# Fitting a minibinder to Double C2-like domain-containing protein beta

The starting design is a helical minibinder of 87 residues that lays its first and third helices against Double C2-like domain-containing protein beta.

Target sequence: MVNKTEDKSLEERGRIMISLKYNTQKSCLVVGIIRCAHLAAMDANGFSDPYVKTYLKPDENKKSKHKTAVKKKTLNPEFNEEFCYDIKYADLTKKTLEVTVWDYDIGKSNDFIGGVSLGINANGERLKHWFDCLKNKDKKIERWHTLTNELPGSLND

Starting design: EEEEEEDEEERERRREEAKEKNSELILALINGPFEDVEDLRRAFAKIIARFEEIAEGVDEEERRRMFGSLERVYALMREYVRERRRQ

Computed backbone of the complex, before any changes:
């Protein structure tokens, strides 16, 4: 959806490797935040202390929030973290996975670096990854996604 | 003013119901067993007929969004079915 909007140009802010797997025995979506590459530098010294947040929306009171550890002084962080979302398989077509990357700054508001949303209402690889996850239960599927400057709330609410 | 707010709540409720039903159509498309592309095409024709009923009374922008999701998933399913046949 975002890449078909004629009213604004989105800036690429790096890439992120995300894994998806639907675990049928546990009835959960396993989201892996593997690593990022070529993150945009958000400060003057050319470094960032990135971390990643995920939400599975719509949710209640941000209950679906997960965060990775902060990685220091890198534009190519490796996280290798997994988060589980308890959700019925049939409900996955009603959800959007919001993935955002932030720069942690002590004593200041954290800066938004970039984001990507996966789900049925997406286009391109963002839709295809979701589709492949739904189609291939119990298989971990890893894909690179482009991070853009679009904040997550602009897509679905 | 109170009446206007209730009308907006009613419109939002209908929109959410339509989105919910459209999600069920999408799931049926993903999980339906299809022998070949012709079988899939016939099933999609039925899905489109159901979509038209679901989307009645939904604003044009949301209707377009809902239909777009169906079309994109259909295209992915068509490629999936073709790939299975080549294997």
């Amino acid at each position: 959806m975002v890449n078909k909007t004629e009213d604004k140009s989105l800036e690429e802010r790096g890439r992120i490797m995300i894994s998806l797997k639907y675990n049928t025995q546990k009835s959960c979506l396993v989201v892996g935040i593997i690593r990022c590459a070529h993150l945009a530098a958000m400060d003057a010294n050319g470094f960032s202390d990135p971390y990643v947040k995920t939400y599975l929306k719509p949710d209640e009171n941000k209950k679906s929030k997960h965060k990775t550890a902060v990685k220091k002084k890198t534009l190519n962080p490796e996280f290798n973290e997994e988060f589980c979302y308890d959700i019925k398989y049939a409900d996955l077509t009603k959800k959007t996975l919001e993935v955002t990357v932030w720069d942690y700054d002590i004593g200041k508001s954290n800066d938004f670096i970039g984001g990507v949303s996966l789900g049925i209402n997406a286009n391109g690889e963002r839709l295809k990854h979701w589709f492949d996850c739904l189609k291939n239960k119990d298989k971990k599927i890893e894909r690179w996604h482009t991070l853009t400057n679009e904040l997550p709330g602009s897509l679905n609410d | 003013e109170e009446e206007e707010e209730e009308d907006e709540e009613e419109r939002e409720r209908r929109r959410e119901e339509a989105k919910e039903k459209n999600s069920e159509l999408i799931l049926a498309l993903i999980n339906g067993p299809f022998e070949d592309v012709e079988d899939l095409r016939r099933a999609f024709a039925k899905i489109i007929a159901r979509f038209e009923e679901i989307a009645e009374g939904v604003d044009e922008e949301e209707r377009r969004r809902m239909f777009g999701s169906l079309e994109r998933v259909y295209a992915l399913m068509r490629e999936y079915v073709r790939e299975r046949r080549r294997q």

Helix 1 runs past target Y89, A90, T93 and K94. Helix 3 meets the target loop from I120 to N123 and the helix beyond it, and both binder helices reach F131 and K135. Every residue named here with a number of 89 or higher is the target's; the rest are the binder's.

All structures and effects on binding are computational calls, based on how a modelled interface is judged rather than on measurement. Each mutant is made from the running best, initially the starting design, and compared with it.

## The polar contacts

Binder S23 lies against target T93 and K94 and hydrogen bonds with T93. Does the S23->E mutant hold on to the target more tightly?

Prediction: Seemingly not; its grip loosens. Glutamate touches K94 but gives up the bonds to T93. A small hydroxyl probably suits this close approach better than a long, charged side chain.

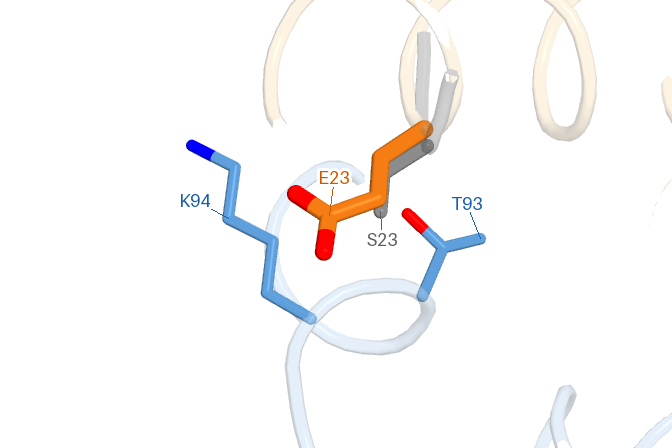
S23->E beside target T93 and K94, with the old side chain in gray, the new one in orange and target residues in blue. These views use one predicted model apiece and draw its polar contacts as dashes; the text follows the consensus of the predictions, so the two can differ.

Binder R72 hydrogen bonds to target N123 and the A122 backbone, and rests on L127. Does S23->L/R72->F, which also replaces the serine at T93, weaken the interaction?

Prediction: Yes, greatly. L23 touches T93 and I120, and F72 touches G124 and L127, but neither side chain can hydrogen bond. Binder S69 also loses its bond to N121. Trading polar bonds for greasy contact is the likely cost, though the blame cannot be divided.

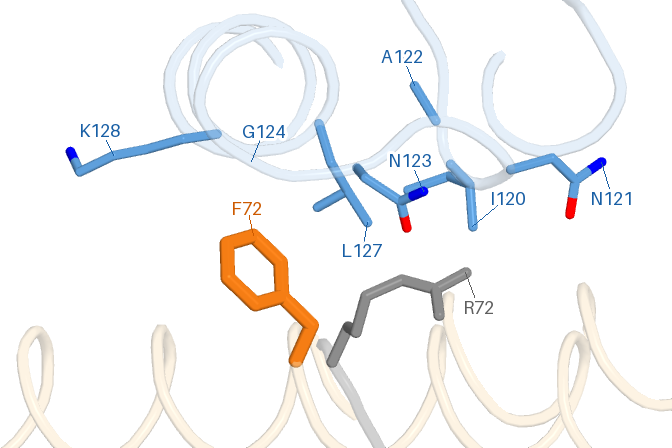
R72->F with target residues I120 to G124, L127 and K128.

What consequence does R72->Y have for binding, when the arginine bonded to A122 and N123 is the only residue changed?

Prediction: Binding becomes much weaker. Tyrosine lies against N123, G124 and L127 and bonds to the G124 backbone, but the original hydrogen bonds are gone. A rigid ring apparently cannot follow this loop as a flexible polar side chain can.

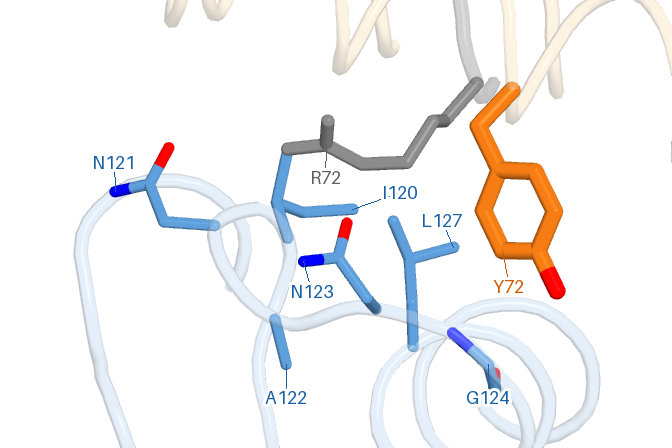
R72->Y with the target's I120 to G124 stretch and L127.

Binder E20 forms a salt bridge with target K94. Does E20->Q give a tighter hold?

Prediction: Seemingly not; the grip stays similar. Glutamine hydrogen bonds to K94 instead, suggesting that the charge pairing adds little. The starting design remains the running best.

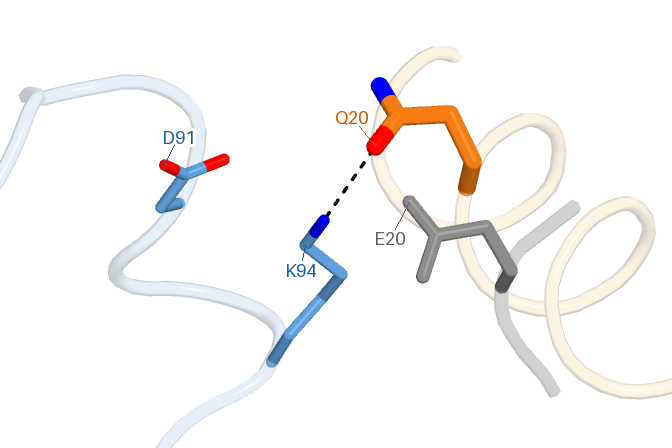
E20->Q near target D91 and K94.

## Around target F131

Binder V73 and M77 both lean on target F131, and M77 also reaches K135. Does V73->A/M77->L weaken the interaction?

Prediction: Yes, by a wide margin. Alanine only grazes F131, while leucine keeps F131 but loses K135. Thinner coverage of the aromatic ring is a plausible cause, although either mutation could be responsible.

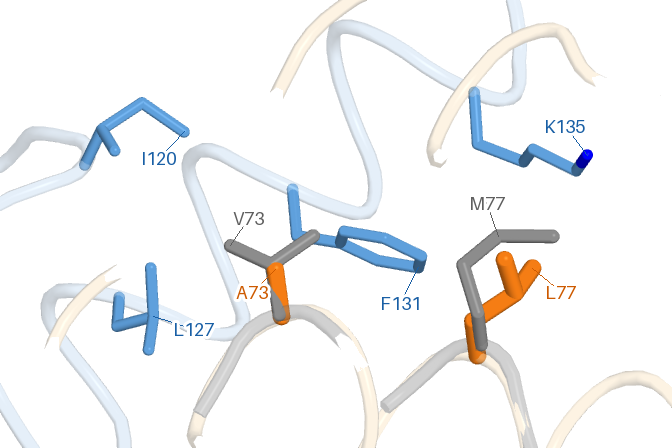
V73->A/M77->L with target I120, L127, F131 and K135.

Binder I30 nestles against target F131, L134 and K135, and its backbone bonds to K135. What does I30->Y do to binding?

Prediction: Binding becomes far weaker. Tyrosine keeps the backbone bond and stretches to T93 and I120, but binder N31 loses its hydrogen bond to Y89. The larger ring may nudge helix 1 out of place despite touching more of the target.

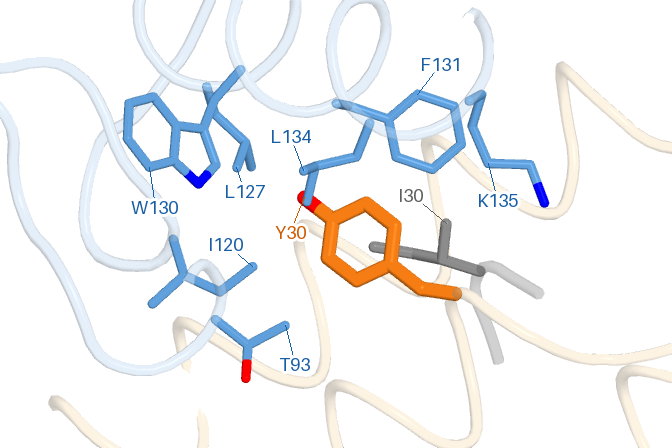
I30->Y among target T93, I120, F131, L134 and K135.

Binder I26 contacts target I120, and binder Y80 lies along K135. Does the I26->A/Y80->M mutant hold on more tightly?

Prediction: Seemingly not; its grip loosens sharply. Methionine still meets K135, but alanine scarcely reaches I120. V73 also slips off F131, and M77 off K135. The pair seems to loosen the hydrophobic middle of the interface.

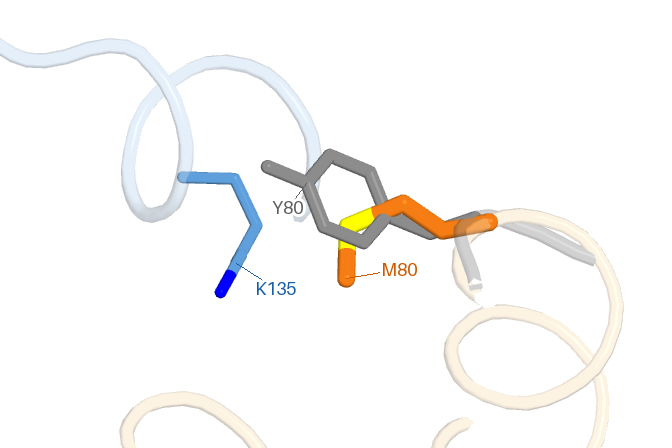
Y80->M beside target K135.

Binder M77 and Y80 share target K135, with M77 also on F131. Does M77->Y/Y80->W weaken the interaction?

Prediction: Yes, severely. Both new rings touch F131 and K135, and Y77 and the backbone of binder G32 gain hydrogen bonds to K135. R72, however, no longer sits snugly against N123. The added bulk may shift helix 3, and the starting design stays in the lead.

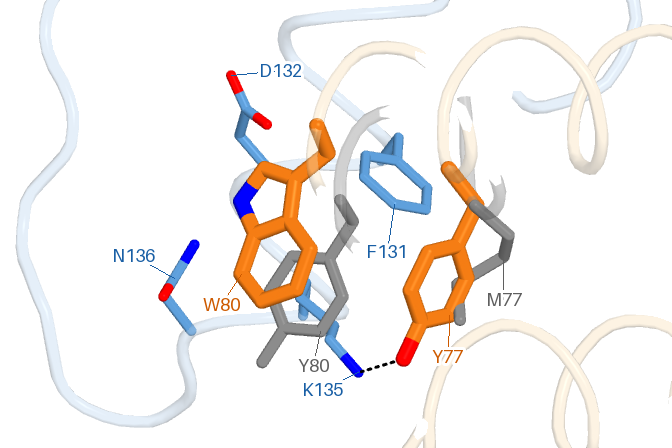
M77->Y/Y80->W with target F131, D132, K135 and N136.

## From target K94 across to L127

What follows from E20->D, which shortens the binder's salt-bridge partner for target K94?

Prediction: Binding is essentially unchanged. Aspartate still forms the bridge, perhaps because the flexible lysine can adjust to meet it.

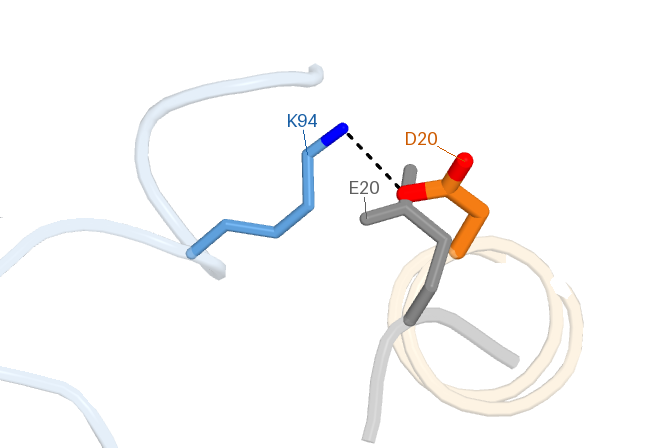
E20->D beside target K94.

Binder L27 sits on target A90 and T93, and V73 on F131. Does L27->V/V73->W tighten the hold?

Prediction: Seemingly not; the grip is much looser. V27 touches Y89 and A90, while W73 spreads across T93, I120, F131 and L134. Binder I26 loses I120, and I30 loses F131 and L134. Tryptophan appears to displace its own neighbours, though the valine may contribute to the loss.

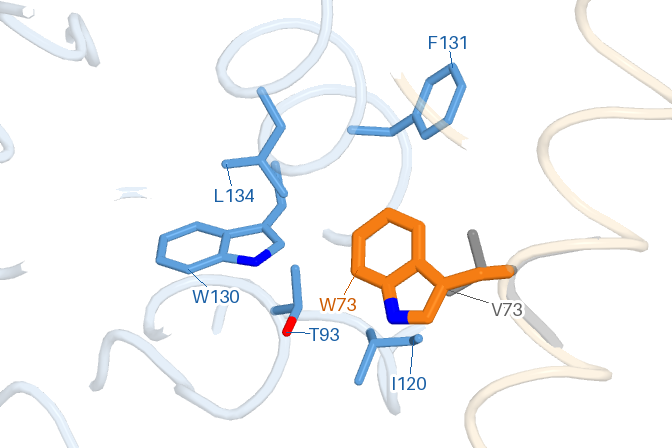
V73->W, with the old binder laid onto the new pose, among target T93, I120, W130, F131 and L134.

Binder L76 fits against target L127, K128 and F131. Does L76->W weaken the interaction?

Prediction: Yes, considerably. Tryptophan meets the same residues, but R72 eases away from N123 and M77 from K135. With contacts lost on either side, the ring probably props helix 3 away from the target.

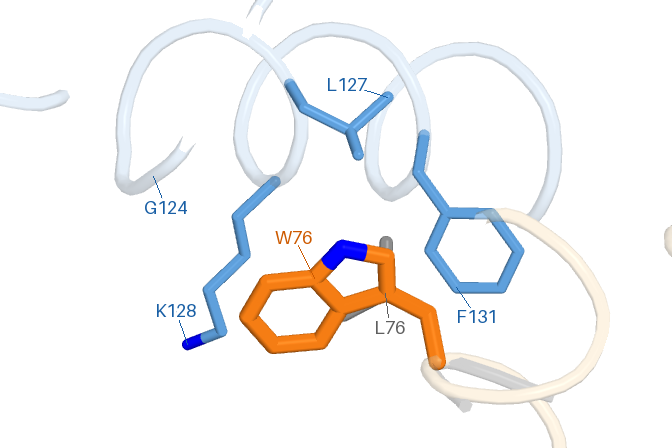
L76->W with target G124, L127, K128 and F131.

I30->L/R72->Y changes both the isoleucine against target F131, L134 and K135 and the arginine bonded to A122 and N123. What is the consequence?

Prediction: Binding becomes much weaker. Leucine misses L134, tyrosine makes no hydrogen bond to the loop, and the bond from N31 to Y89 disappears. R72->Y alone already brings a large predicted loss, so this says little about leucine itself.

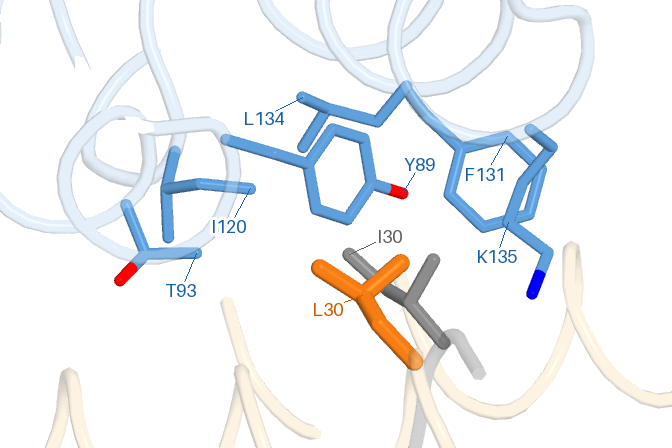
I30->L among target Y89, T93, I120, F131, L134 and K135.

E20->A/R72->Q replaces the binder's partner for target K94 along with the arginine at A122 and N123. Does this mutant hold on more tightly?

Prediction: Seemingly not; its grip stays similar. Alanine hardly meets K94, while glutamine reproduces arginine's hydrogen bonds and its contact with L127. This suggests that position 72 needs those bonds more than a charge, and that the salt bridge is dispensable. The running best is still the starting design.

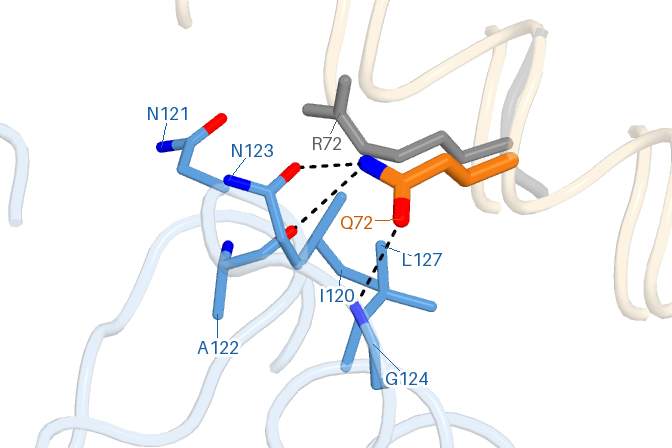
R72->Q with target residues I120 to G124 and L127.

## Helix 3 and its neighbours on helix 1

Binder K19 has no steady contact with the target, whereas L76 meets L127, K128 and F131. Does K19->L/L76->I weaken the interaction?

Prediction: No, the interaction tightens, and this mutant becomes the running best. L19 just brushes K94, and I76 keeps leucine's partners. Binder R65 gains a hydrogen bond to N121, while E20 comes close to the like-charged D91. Helix 3 may settle better, but neither mutation can be credited alone.

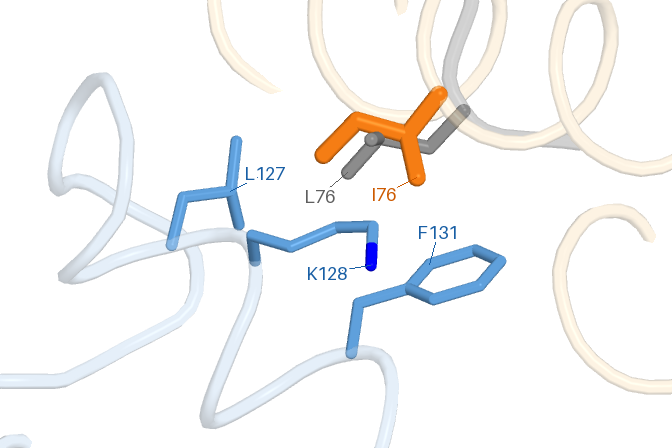
L76->I against target L127, K128 and F131.

In the new running best, binder I26 touches target T93 as well as I120. What consequence does I26->L have?

Prediction: None to speak of; binding is about the same. Leucine keeps both contacts, and V73 picks up I120. Either medium-sized hydrophobic residue seems to fit, and isoleucine stays.

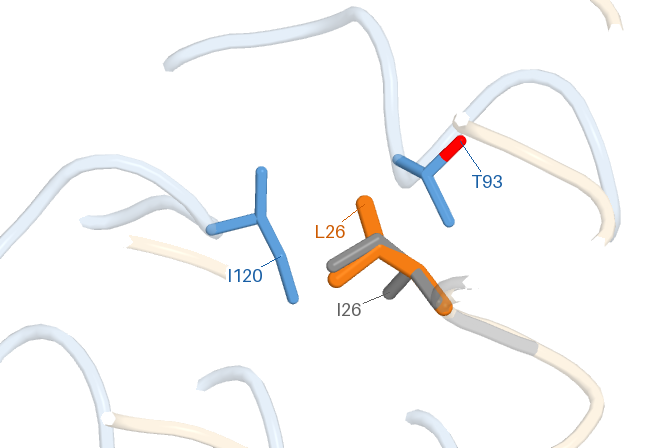
I26->L beside target T93 and I120.

Binder M77 still spans target F131 and K135. Does the M77->F mutant hold on more tightly?

Prediction: Seemingly not; its grip loosens markedly. Phenylalanine keeps both partners, and binder N31 and G32 gain bonds to K137 and K135. But S23 loses a bond it now has to the A90 backbone, and R65 its bond to N121. A rigid ring here may tilt the binder, favoring one edge at the other's expense.

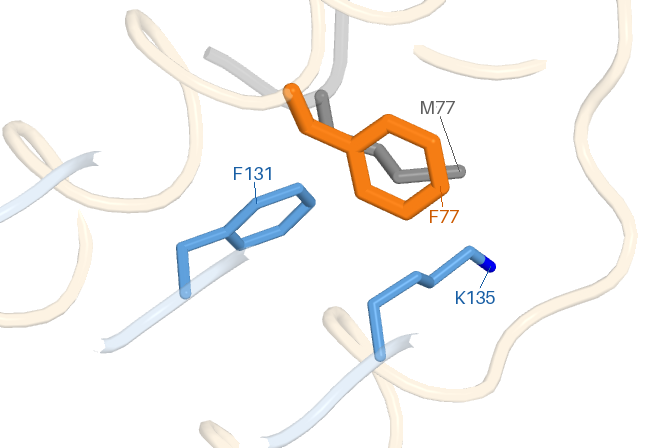
M77->F against target F131 and K135.

Does M77->R, replacing the same methionine on target F131 and K135, weaken the interaction?

Prediction: No, it tightens, and the mutation joins the running best. Arginine stays on F131, despite bringing its positive charge near K135. Binder Y80 leaves K135 to lie on K128 and F131 and hydrogen bond to D132. That new seat may explain the gain, with arginine's long, flexible stem standing in for methionine.

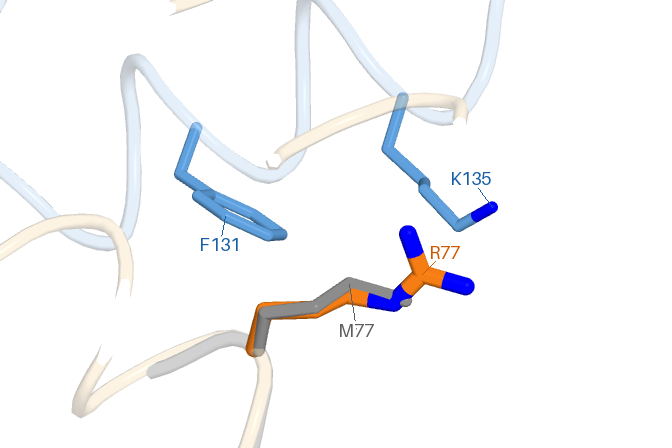
M77->R beside target F131 and K135.

Binder S23 now bonds to target T93 and the A90 backbone, while E61 makes no lasting target contact. What does S23->N/E61->R do to binding?

Prediction: Binding becomes weaker, so neither mutation is kept. Asparagine touches T93 and K94 without serine's bonds, and R61 finds no steady partner. I26 also loses T93, and L27 loses Y89. As with the other replacements at 23, the missing serine is a likely cause, though it is not isolated here.

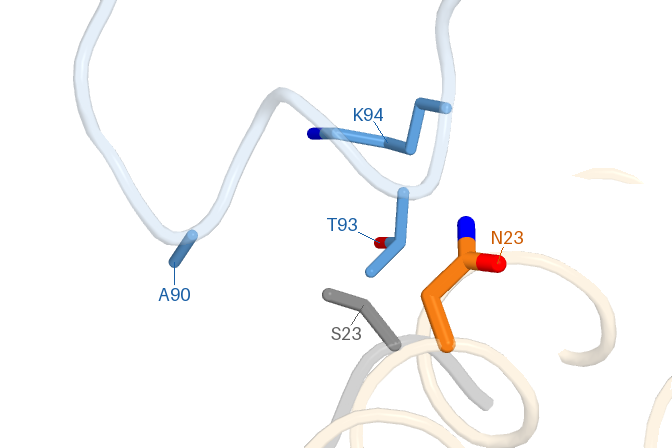
S23->N with target A90, T93 and K94.

## What this target wants

The best design overall carries K19->L/L76->I/M77->R. Its interface is modelled with confidence, and it is predicted to bind far better than the starting design.

Final design: EEEEEEDEEERERRREEALEKNSELILALINGPFEDVEDLRRAFAKIIARFEEIAEGVDEEERRRMFGSLERVYAIRREYVRERRRQ

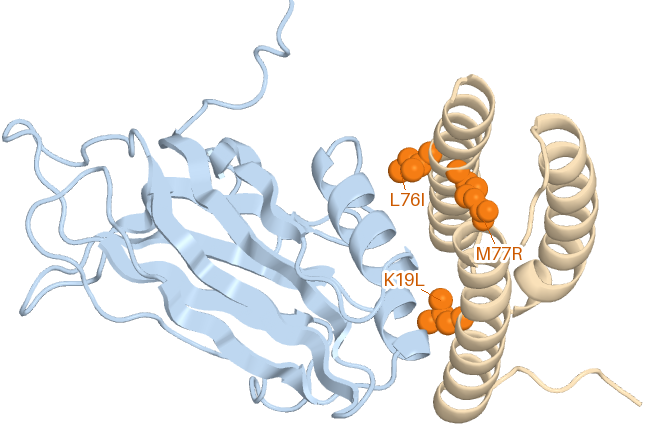
The whole final complex, with the target in pale blue, the binder in pale orange and side chains that differ from the start as orange spheres.

The predictions favor a centre of medium-sized aliphatic side chains. Binder I26, L27, I30, V73 and I76 together cover target A90, T93, I120, L127, F131 and L134. Leucine serves equally at 26, and isoleucine at 76 arrives alongside leucine at 19. At 77 they favor a long, flexible side chain on F131, with arginine ahead of methionine and Y80 turned toward D132.

Around that centre, they favor a small serine at 23 bonding to T93, and arginine or glutamine at 72 bonding to A122 and N123. Binder N31 and S69 add hydrogen bonds to target Y89 and N121. Position 20 appears tolerant and needs no salt bridge.

The main thing to avoid is a new aromatic ring at 30, 72, 73, 76 or 77: every mutant with one is predicted to bind far more weakly, even when it gains contacts. The pairs that shrink 26 or 73 to alanine also fare badly. In these models, the target prefers side chains that fill their own space and leave their neighbours' contacts intact.